Target, a bacterial ricin B lectin domain-containing protein: MGVYIIEYGQDTNFVLAVQDQMLGSSVVIKNKKGLAPRYAFWDVDFDSGVISLNSSGGGIAIGATPIAAESYAKLALRQDAIHFDFFLHPGYLMVDVNPPLCLDVKDRRIADGTPTWLYPYNGSPAQQWNLIPLRNLNAFE

Starting nanobody, numbered sequentially along the chain: QLQLVESGGGLVQAGGSMRLSCAASRNIDNFVMGWHRQAPGKQRELVAKIGLRTIYYADSVKGRFTISRDNTKNTVYLQMNSLKVEDTAVYYCAALSMYDGKFYWGQGTQVTVSS

Backbone model:
């Protein structure tokens, strides 16, 4: 498990982030310029598929209630988190249900605070995410 | 850099068994390993994966296929039993680095199930 910035594939100036670090907070995209690490650094467990907010010490992770199309992504307790599938379609944050869902930017609106949600997989670049490990970043150097 | 080489594919009659092997060019202790397949005219689909503590099978193969790994040999296996014509596909070994999330593909091995 490692620490990541998760860039939006459609516009890599934007990253997966939260407005605050509290349970129930929306998981959104935000411009990475000037963004504090506590809002945008994620622990990614590629085995379990859980993506936790690094600043939470691993106890708070990306969830959705219910696991269904058009459910907004929000911070949840790790025990209630989404278990993403990294093998089904590499480059997408997949949820292995029928039909398959993935983490998607609502209405493809590229702006600070735009919510993310679970949406049917369509294979487009507008649903892609780039997981960038901290060791490849100069943000803390 | 990780290279994956599949072997063991070929022609088999329906109801038969086959074992695929995937040899990795380096240690796989910190990789999630798995198999995808692509049938003619279909999109590539996940068949099975094996991590440190988790194993997953697609519904279409559950109970018939078994994934295993031998980390001392840097090898992953897919045991395929009770094969059906619809299992005909190119089978690709895949690996996901738990260190940096990089994803690697093998070149694939053909499995053909005849009735």
């Amino acid at each position: 498990m490692g620490v990541y910035i998760i860039e939006y594939g459609q516009d890599t100036n934007f990253v997966l982030a939260v407005q605050d670090q509290m349970l129930g907070s929306s998981v959104v995209i935000k411009n990475k310029k000037g963004l504090a690490p506590r809002y945008a650094f994620w622990d990614v467990d590629f085995d379990s598929g859980v993506i936790s907010l690094n600043s939470s010490g691993g106890g708070i992770a990306i969830g959705a209630t219910p696991i269904a199309a058009e459910s907004y992504a929000k911070l949840a307790l790790r025990q209630d988190a989404i278990h993403f599938d990294f093998f089904l379609h590499p480059g997408y944050l997949m949820v292995d249900v029928n039909p398959p869902l993935c983490l998607d930017v609502k209405d493809r609106r590229i702006a600070d605070g735009t919510p993310t949600w679970l949406y049917p997989y369509n294979g487009s670049p507008a649903q892609q995410w780039n997981l960038i490990p901290l060791r490849n970043l100069n943000a803390f150097e | 850099q990780l290279q994956l080489v599949e072997s063991g594919g070929g022609l088999v009659q329906a109801g038969g068994s086959m074992r695929l092997s995937c040899a990795a060019s380096r240690n796989i202790d910190n990789f999630v390993m798995g198999w995808h397949r692509q049938a003619p005219g279909k999109q590539r689909e996940l068949v099975a994966k094996i991590g440190l503590r988790t194993i997953y099978y697609a519904d279409s193969v559950k109970g018939r296929f078994t994934i295993s790994r031998d980390n001392t040999k840097n090898t992953v296996y897919l045991q395929m039993n009770s094969l059906k014509v619809e299992d005909t596909a190119v089978y690709y070994c895949a690996a996901l680095s738990m260190y940096d999330g990089k994803f690697y593909w093998g070149q694939g091995t053909q499995v053909t199930v005849s009735s």

Every structure and outcome here comes from computational prediction, and none from an experiment.

## Variant 1

V32E/T54S/Y56N/L96P scores far below the starting nanobody, which remains the baseline. In that design, binder V32 rests against target F87, and binder L96 against target F46, F86 and F87. Binder T54 and Y56 hydrogen-bond to target D47 and D96, respectively. The variant cannot be placed reliably on the target. A charge and a proline beside the aromatic rings are plausible causes, but no substitution is tested alone.

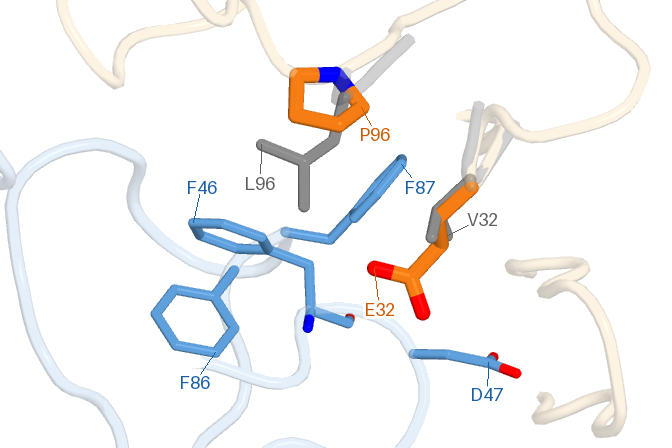
L96P and V32E are overlaid on the baseline pose near target F46, D47, F86 and F87, with old side chains gray, new ones orange and target residues blue. These views use one predicted model apiece and draw its polar contacts as dashes; the text counts only contacts that most of the models share.

## Variant 2

G51M/A94N/L96Y/D100F is a much poorer predicted binder. Binder A94 and L96 originally give target F87 nonpolar neighbors, while binder G51 and D100 only graze the target. No dependable complex emerges, so the new contacts are unknown. Added polarity and bulk may leave the ring without a suitable pocket.

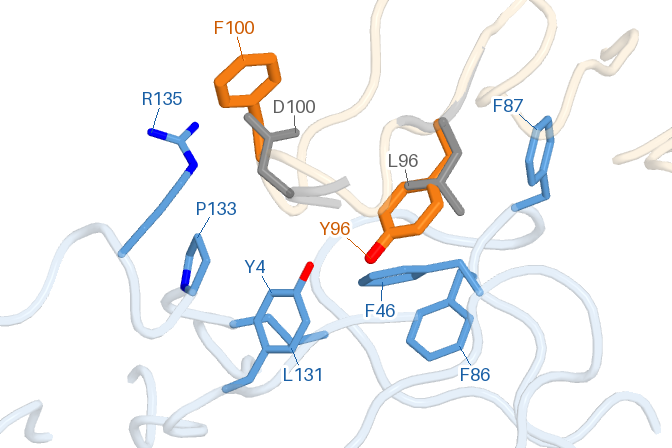
L96Y and D100F are overlaid on the baseline pose among target residues including Y4, F46, F87 and L131.

## Variant 3

Computed binding goes down sharply with V32K/T54F/M98F/F103Y, and the binding orientation is uncertain. Binder K32 puts a charge where valine met target F87, and binder F54 lacks the hydroxyl for bonding to target D47. Either could matter, as could the two accompanying substitutions in CDR3.

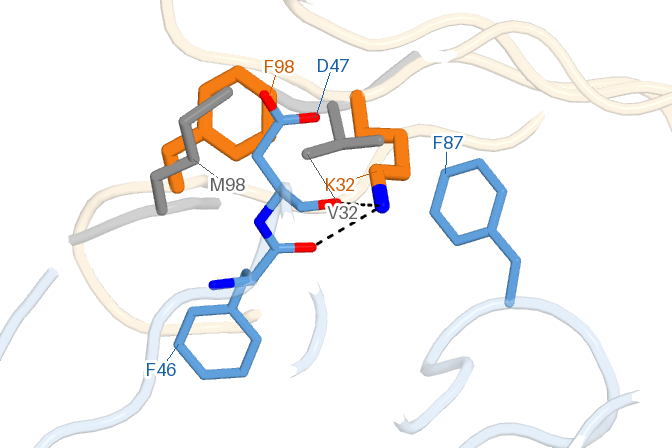
V32K and M98F are shown with target F46, D47 and F87.

## Variant 4

Y56K is predicted to bind much more tightly and becomes the baseline. The CDR2 tyrosine lay against target D96 and hydrogen-bonded to it, whereas lysine forms a salt bridge. Nearby, binder R53 gains a salt bridge to target D47, and binder L52 settles against the same aspartate. Positive charge appears to suit this acidic part of the target better than a neutral ring.

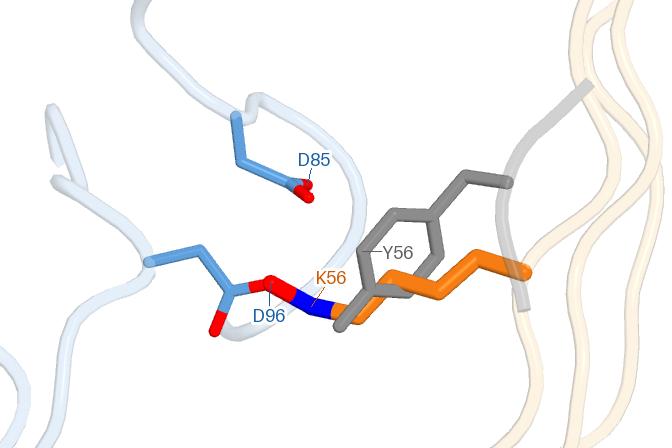
Y56K is shown beside target D85 and D96.

## Variant 5

V32A/M33F/A94M/M98W scores far below the new baseline. Binder W98 extends the contact with target F46 to target M1 and D47, and takes up a backbone hydrogen bond to target Y4 as binder Y99 loses its own. Binder M94 reaches target P90 as well as F87, but binder H36 no longer lies against the latter. The larger side chains may disturb the fit around that ring, although their effects cannot be separated.

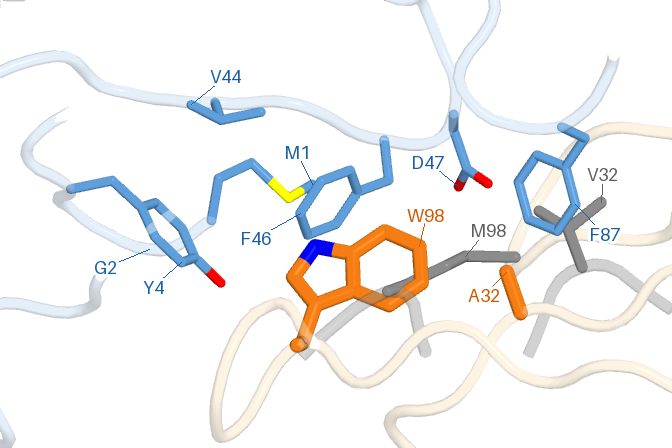
M98W and V32A appear with target residues including M1, Y4, F46, D47 and F87.

## Variant 6

K49M, in CDR2, is predicted to be harmful. Methionine preserves the nonpolar contact with target F87 but cannot keep the lysine's salt bridge to target D85. That charge pair seems to contribute, at least in this baseline.

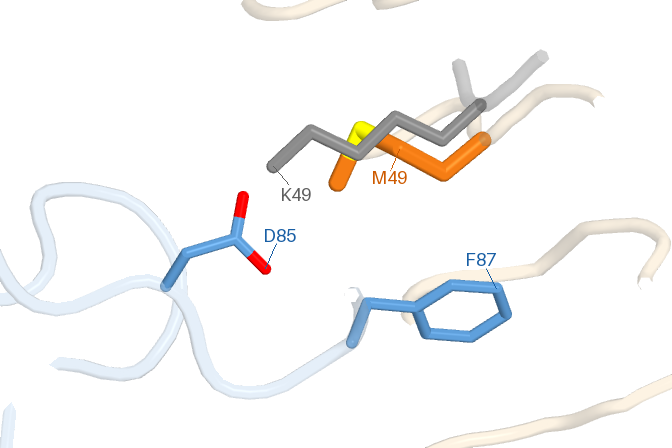
K49M is shown with target D85 and F87.

## Variant 7

With G101N, the nanobody is predicted to bind more weakly. The CDR3 glycine only brushed target Y4 and F46, while asparagine meets target F46 and L131 and hydrogen-bonds to the latter's backbone. At target D47, binder T54 gains contact and binder L52 loses some. The added contacts do not explain the decline, though a polar amide may sit poorly between hydrophobic side chains.

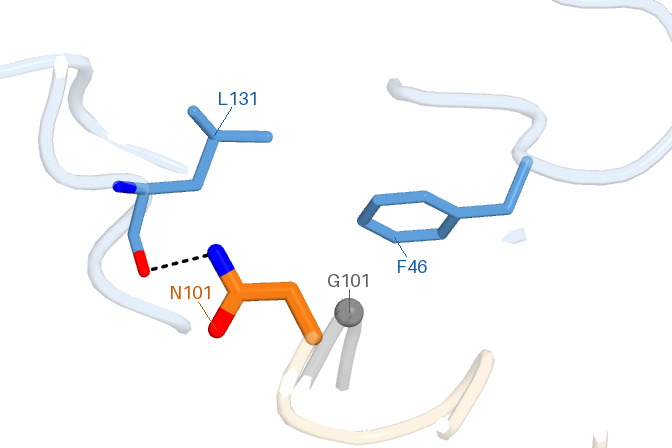
G101N appears beside target F46 and L131.

## Variant 8

F103L makes a far poorer predicted binder. The CDR3 phenylalanine touched both target F87 and P90, but leucine keeps only the proline contact. Binder R53 also loses its salt bridge to target D47. Leucine probably lacks the reach or shape to cover this side of target F87.

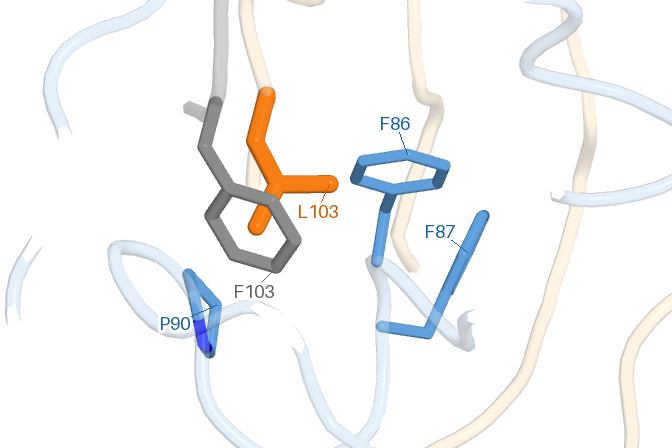
F103L is shown with target F86, F87 and P90.

## Variant 9

Computed binding drops steeply with G101L. Leucine reaches target F46 and L131, where glycine offered little, but binder L96 loses its contact with target F46. Hydrophobic character alone is evidently insufficient here, and a side chain this large may push the neighboring part of CDR3 away.

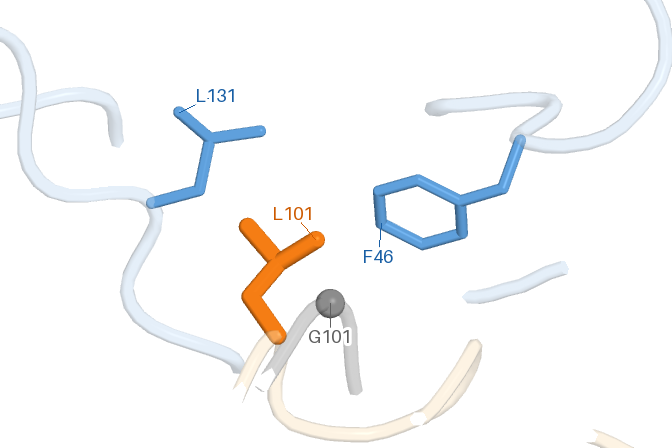
G101L is drawn with target F46 and L131.

## Variant 10

G34A, in CDR1, is predicted to be very harmful. The added methyl turns a glancing contact with target F87 into a full one, and binder V32 and T54 gain contacts with target F46 and D47, respectively. These gains do not account for the result. The ring may need the space that glycine leaves, or the binder's backbone may favor glycine here.

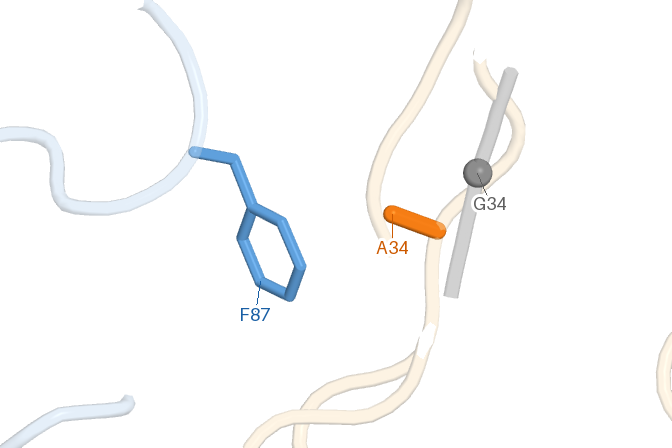
G34A is shown next to target F87.

## Variant 11

V32I/R53K/Y99N/D100T is a better predicted binder, and all four substitutions join Y56K in the baseline. Binder I32 keeps valine's contact with target F87 and also reaches target F46. Binder K53 has a backbone hydrogen bond to target D47 in place of arginine's salt bridge. Binder N99 retains the backbone bond to target Y4 but gives up tyrosine's contacts with target R135, and binder T100 stays peripheral. Fuller coverage of the aromatic patch could explain the gain, but no variant isolates it.

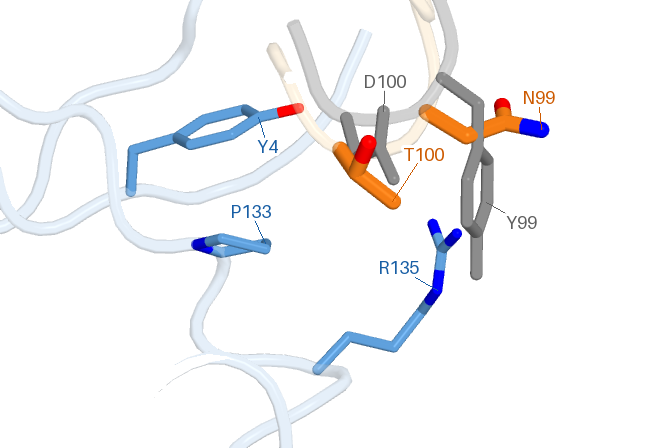
Y99N and D100T appear with target Y4, P133 and R135.

## Variant 12

S97W is predicted to be harmless, scoring about level with the baseline, and is not carried forward. The CDR3 serine scarcely reached target F46, and tryptophan finds no consistent partner. The side chain probably points away from the interface.

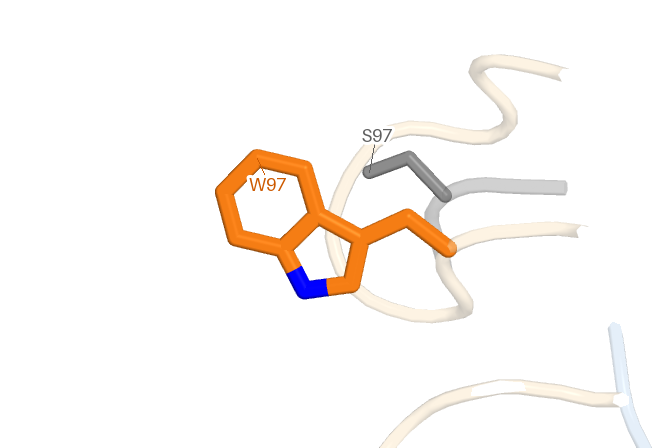
S97W is shown with no target residue close enough to draw.

## Variant 13

K49M, tried again on the current baseline, leaves computed binding essentially unchanged, and lysine is retained. Methionine again keeps contact with target F87 and forfeits the salt bridge to target D85. At target D47, binder T54 loses its hydrogen bond while binder L52 gains contact. The contrast with variant 6 suggests that the value of this salt bridge depends on the surrounding sequence.

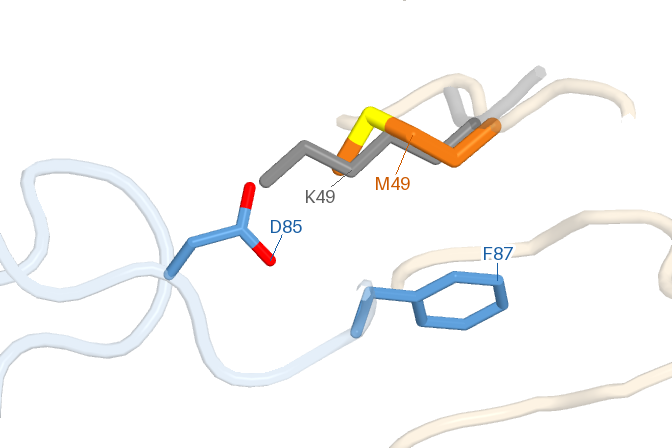
K49M is drawn beside target D85 and F87.

## Variant 14

K102P scores below the baseline. Neither residue at this CDR3 position makes a lasting contact, so the effect is probably indirect, through proline's constraint on the backbone. Binder I32 loses target F46, and binder L52 and K53 lose their backbone hydrogen bonds to target D47. New contacts from binder M98 and T100 apparently do not compensate.

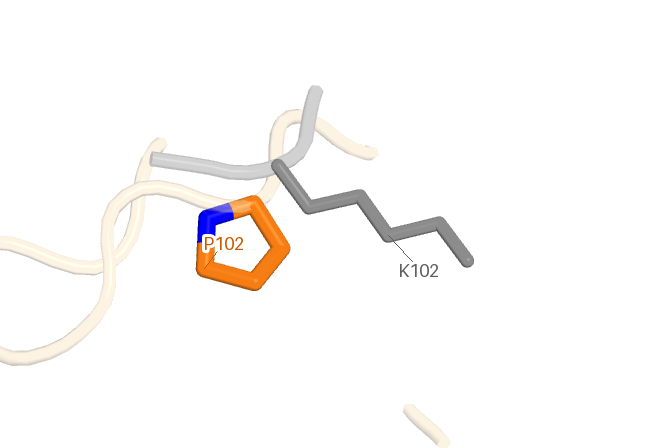
K102P appears without any target residue in drawing range.

## Variant 15

L52N/K53L/T100M/F103M is predicted to bind more weakly. Binder positions 52, 53 and 54 all lose their hydrogen bonds to target D47, and binder I32 parts from target F46. Binder M103 still touches target F87 and P90, while binder M100 adds a backbone bond to target Y4. The loosened hold of CDR2 is a reasonable explanation, though no single substitution can be blamed.

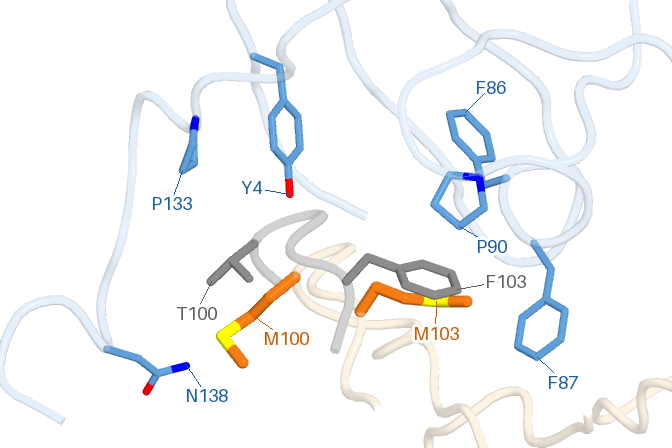
F103M and T100M are shown with target residues including Y4, F87, P90 and P133.

## Variant 16

Computed binding falls a long way with G34K/L96D/G101F/F103K, and the prediction settles on no trustworthy arrangement. Three binder positions around target F87 become charged, which would be costly to bury. Binder position 101 also receives a large ring where leucine already fared badly.

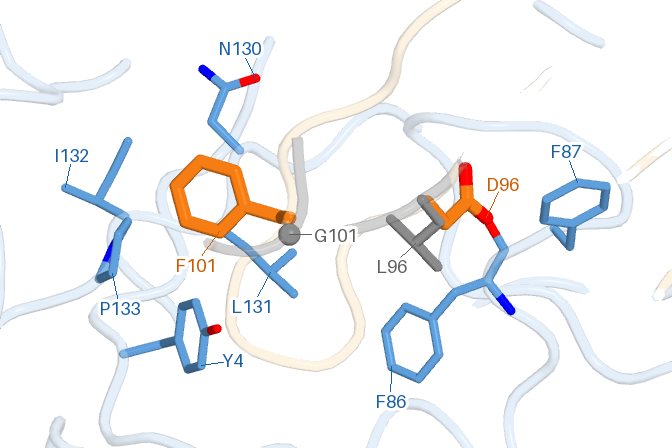
L96D and G101F are overlaid on the baseline pose near target residues including Y4, F86, F87 and L131.

## Variant 17

M33F/S97Y/M98Y/F103M scores far below the baseline. Binder Y98 touches target M1, whereas methionine met target F46. Binder M103 keeps phenylalanine's partners, and binder positions 33 and 97 make little or no contact. Elsewhere, binder L96 loses target F86, binder K56 loses a salt bridge to target D85, and binder H36 loses a hydrogen bond to the backbone of target L88. Such scattered losses suggest a shift across the interface.

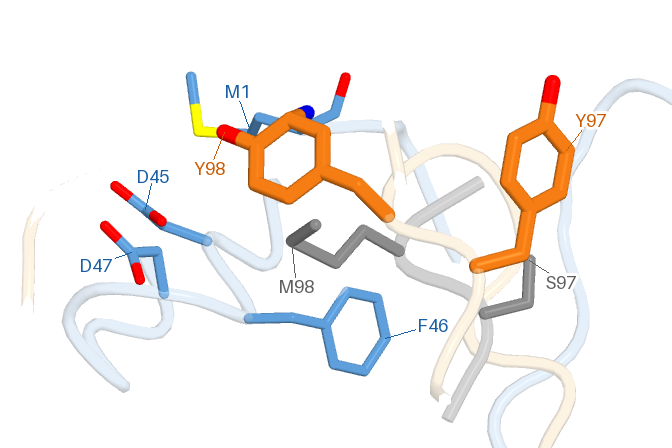
M98Y and S97Y appear with target M1, D45, F46 and D47.

## Variant 18

Computed binding goes up with G101A, which is carried forward. Alanine fits against target F46 and L131, and binder M98 gains a backbone hydrogen bond to target Y4. Binder H36 loses its bond to the backbone of target L88, and binder K56 lies less closely against target D96. Asparagine and leucine reached the same hydrophobic pair on an earlier baseline yet scored lower, so the space seems to suit only a small side chain.

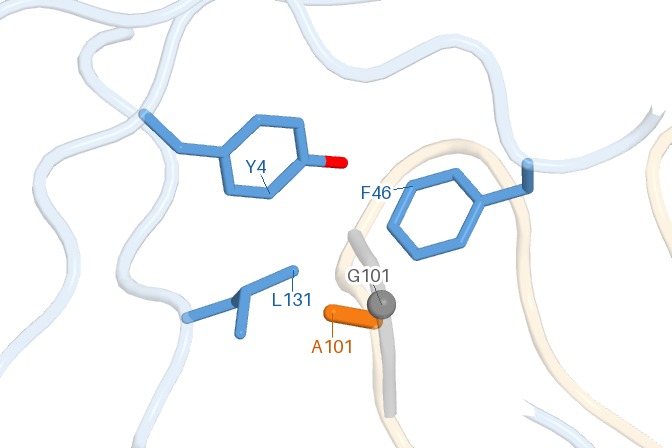
G101A is shown with target Y4, F46 and L131.

## What the predictions favor

The best design is variant 18, which carries V32I/R53K/Y56K/Y99N/D100T/G101A. It is a far better predicted binder than the starting nanobody, and its interface is modelled with confidence.

Final sequence: QLQLVESGGGLVQAGGSMRLSCAASRNIDNFIMGWHRQAPGKQRELVAKIGLKTIKYADSVKGRFTISRDNTKNTVYLQMNSLKVEDTAVYYCAALSMNTAKFYWGQGTQVTVSS

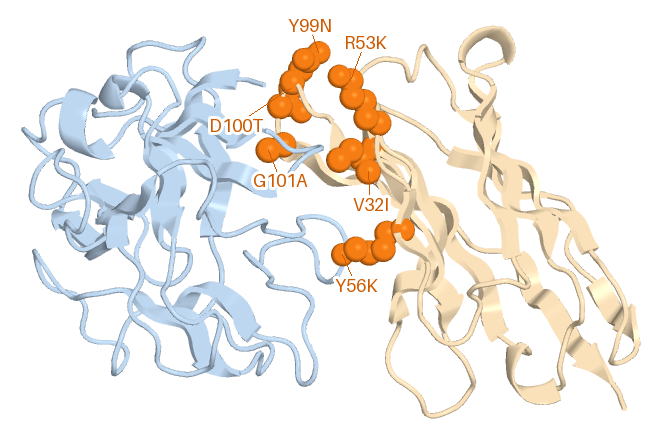
The final complex shows the target in pale blue and the binder in pale orange, with side chains that differ from the start as orange spheres.

The predictions favor a close-fitting, largely nonpolar pocket for target F87, lined by binder I32, H36, L46, K49, A94, L96 and F103, with H36 also bonding to the target backbone. Phenylalanine is much preferred to leucine at binder position 103, and glycine to alanine at 34. Target F46 is covered by binder I32, L96, M98 and A101, with alanine the best residue tried at 101.

The acidic part of the target calls for polar partners. Binder K56, which pairs with target D85 and D96, gives the clearest predicted gain from one substitution, while the charge of binder K49 matters in only one of two backgrounds. Binder residues 52 to 54 hold target D47 through hydrogen bonds, and the backbone of binder 98 and 99 does the same for target Y4.

The predictions disfavor new charges or bulk around target F87, side chains larger than alanine at binder position 101, proline at binder position 102, and changes that release target D47, although some of this evidence comes only from combined substitutions. Extra contacts alone do not raise computed binding, and they appear to help only where the fit around the target's aromatic rings is preserved.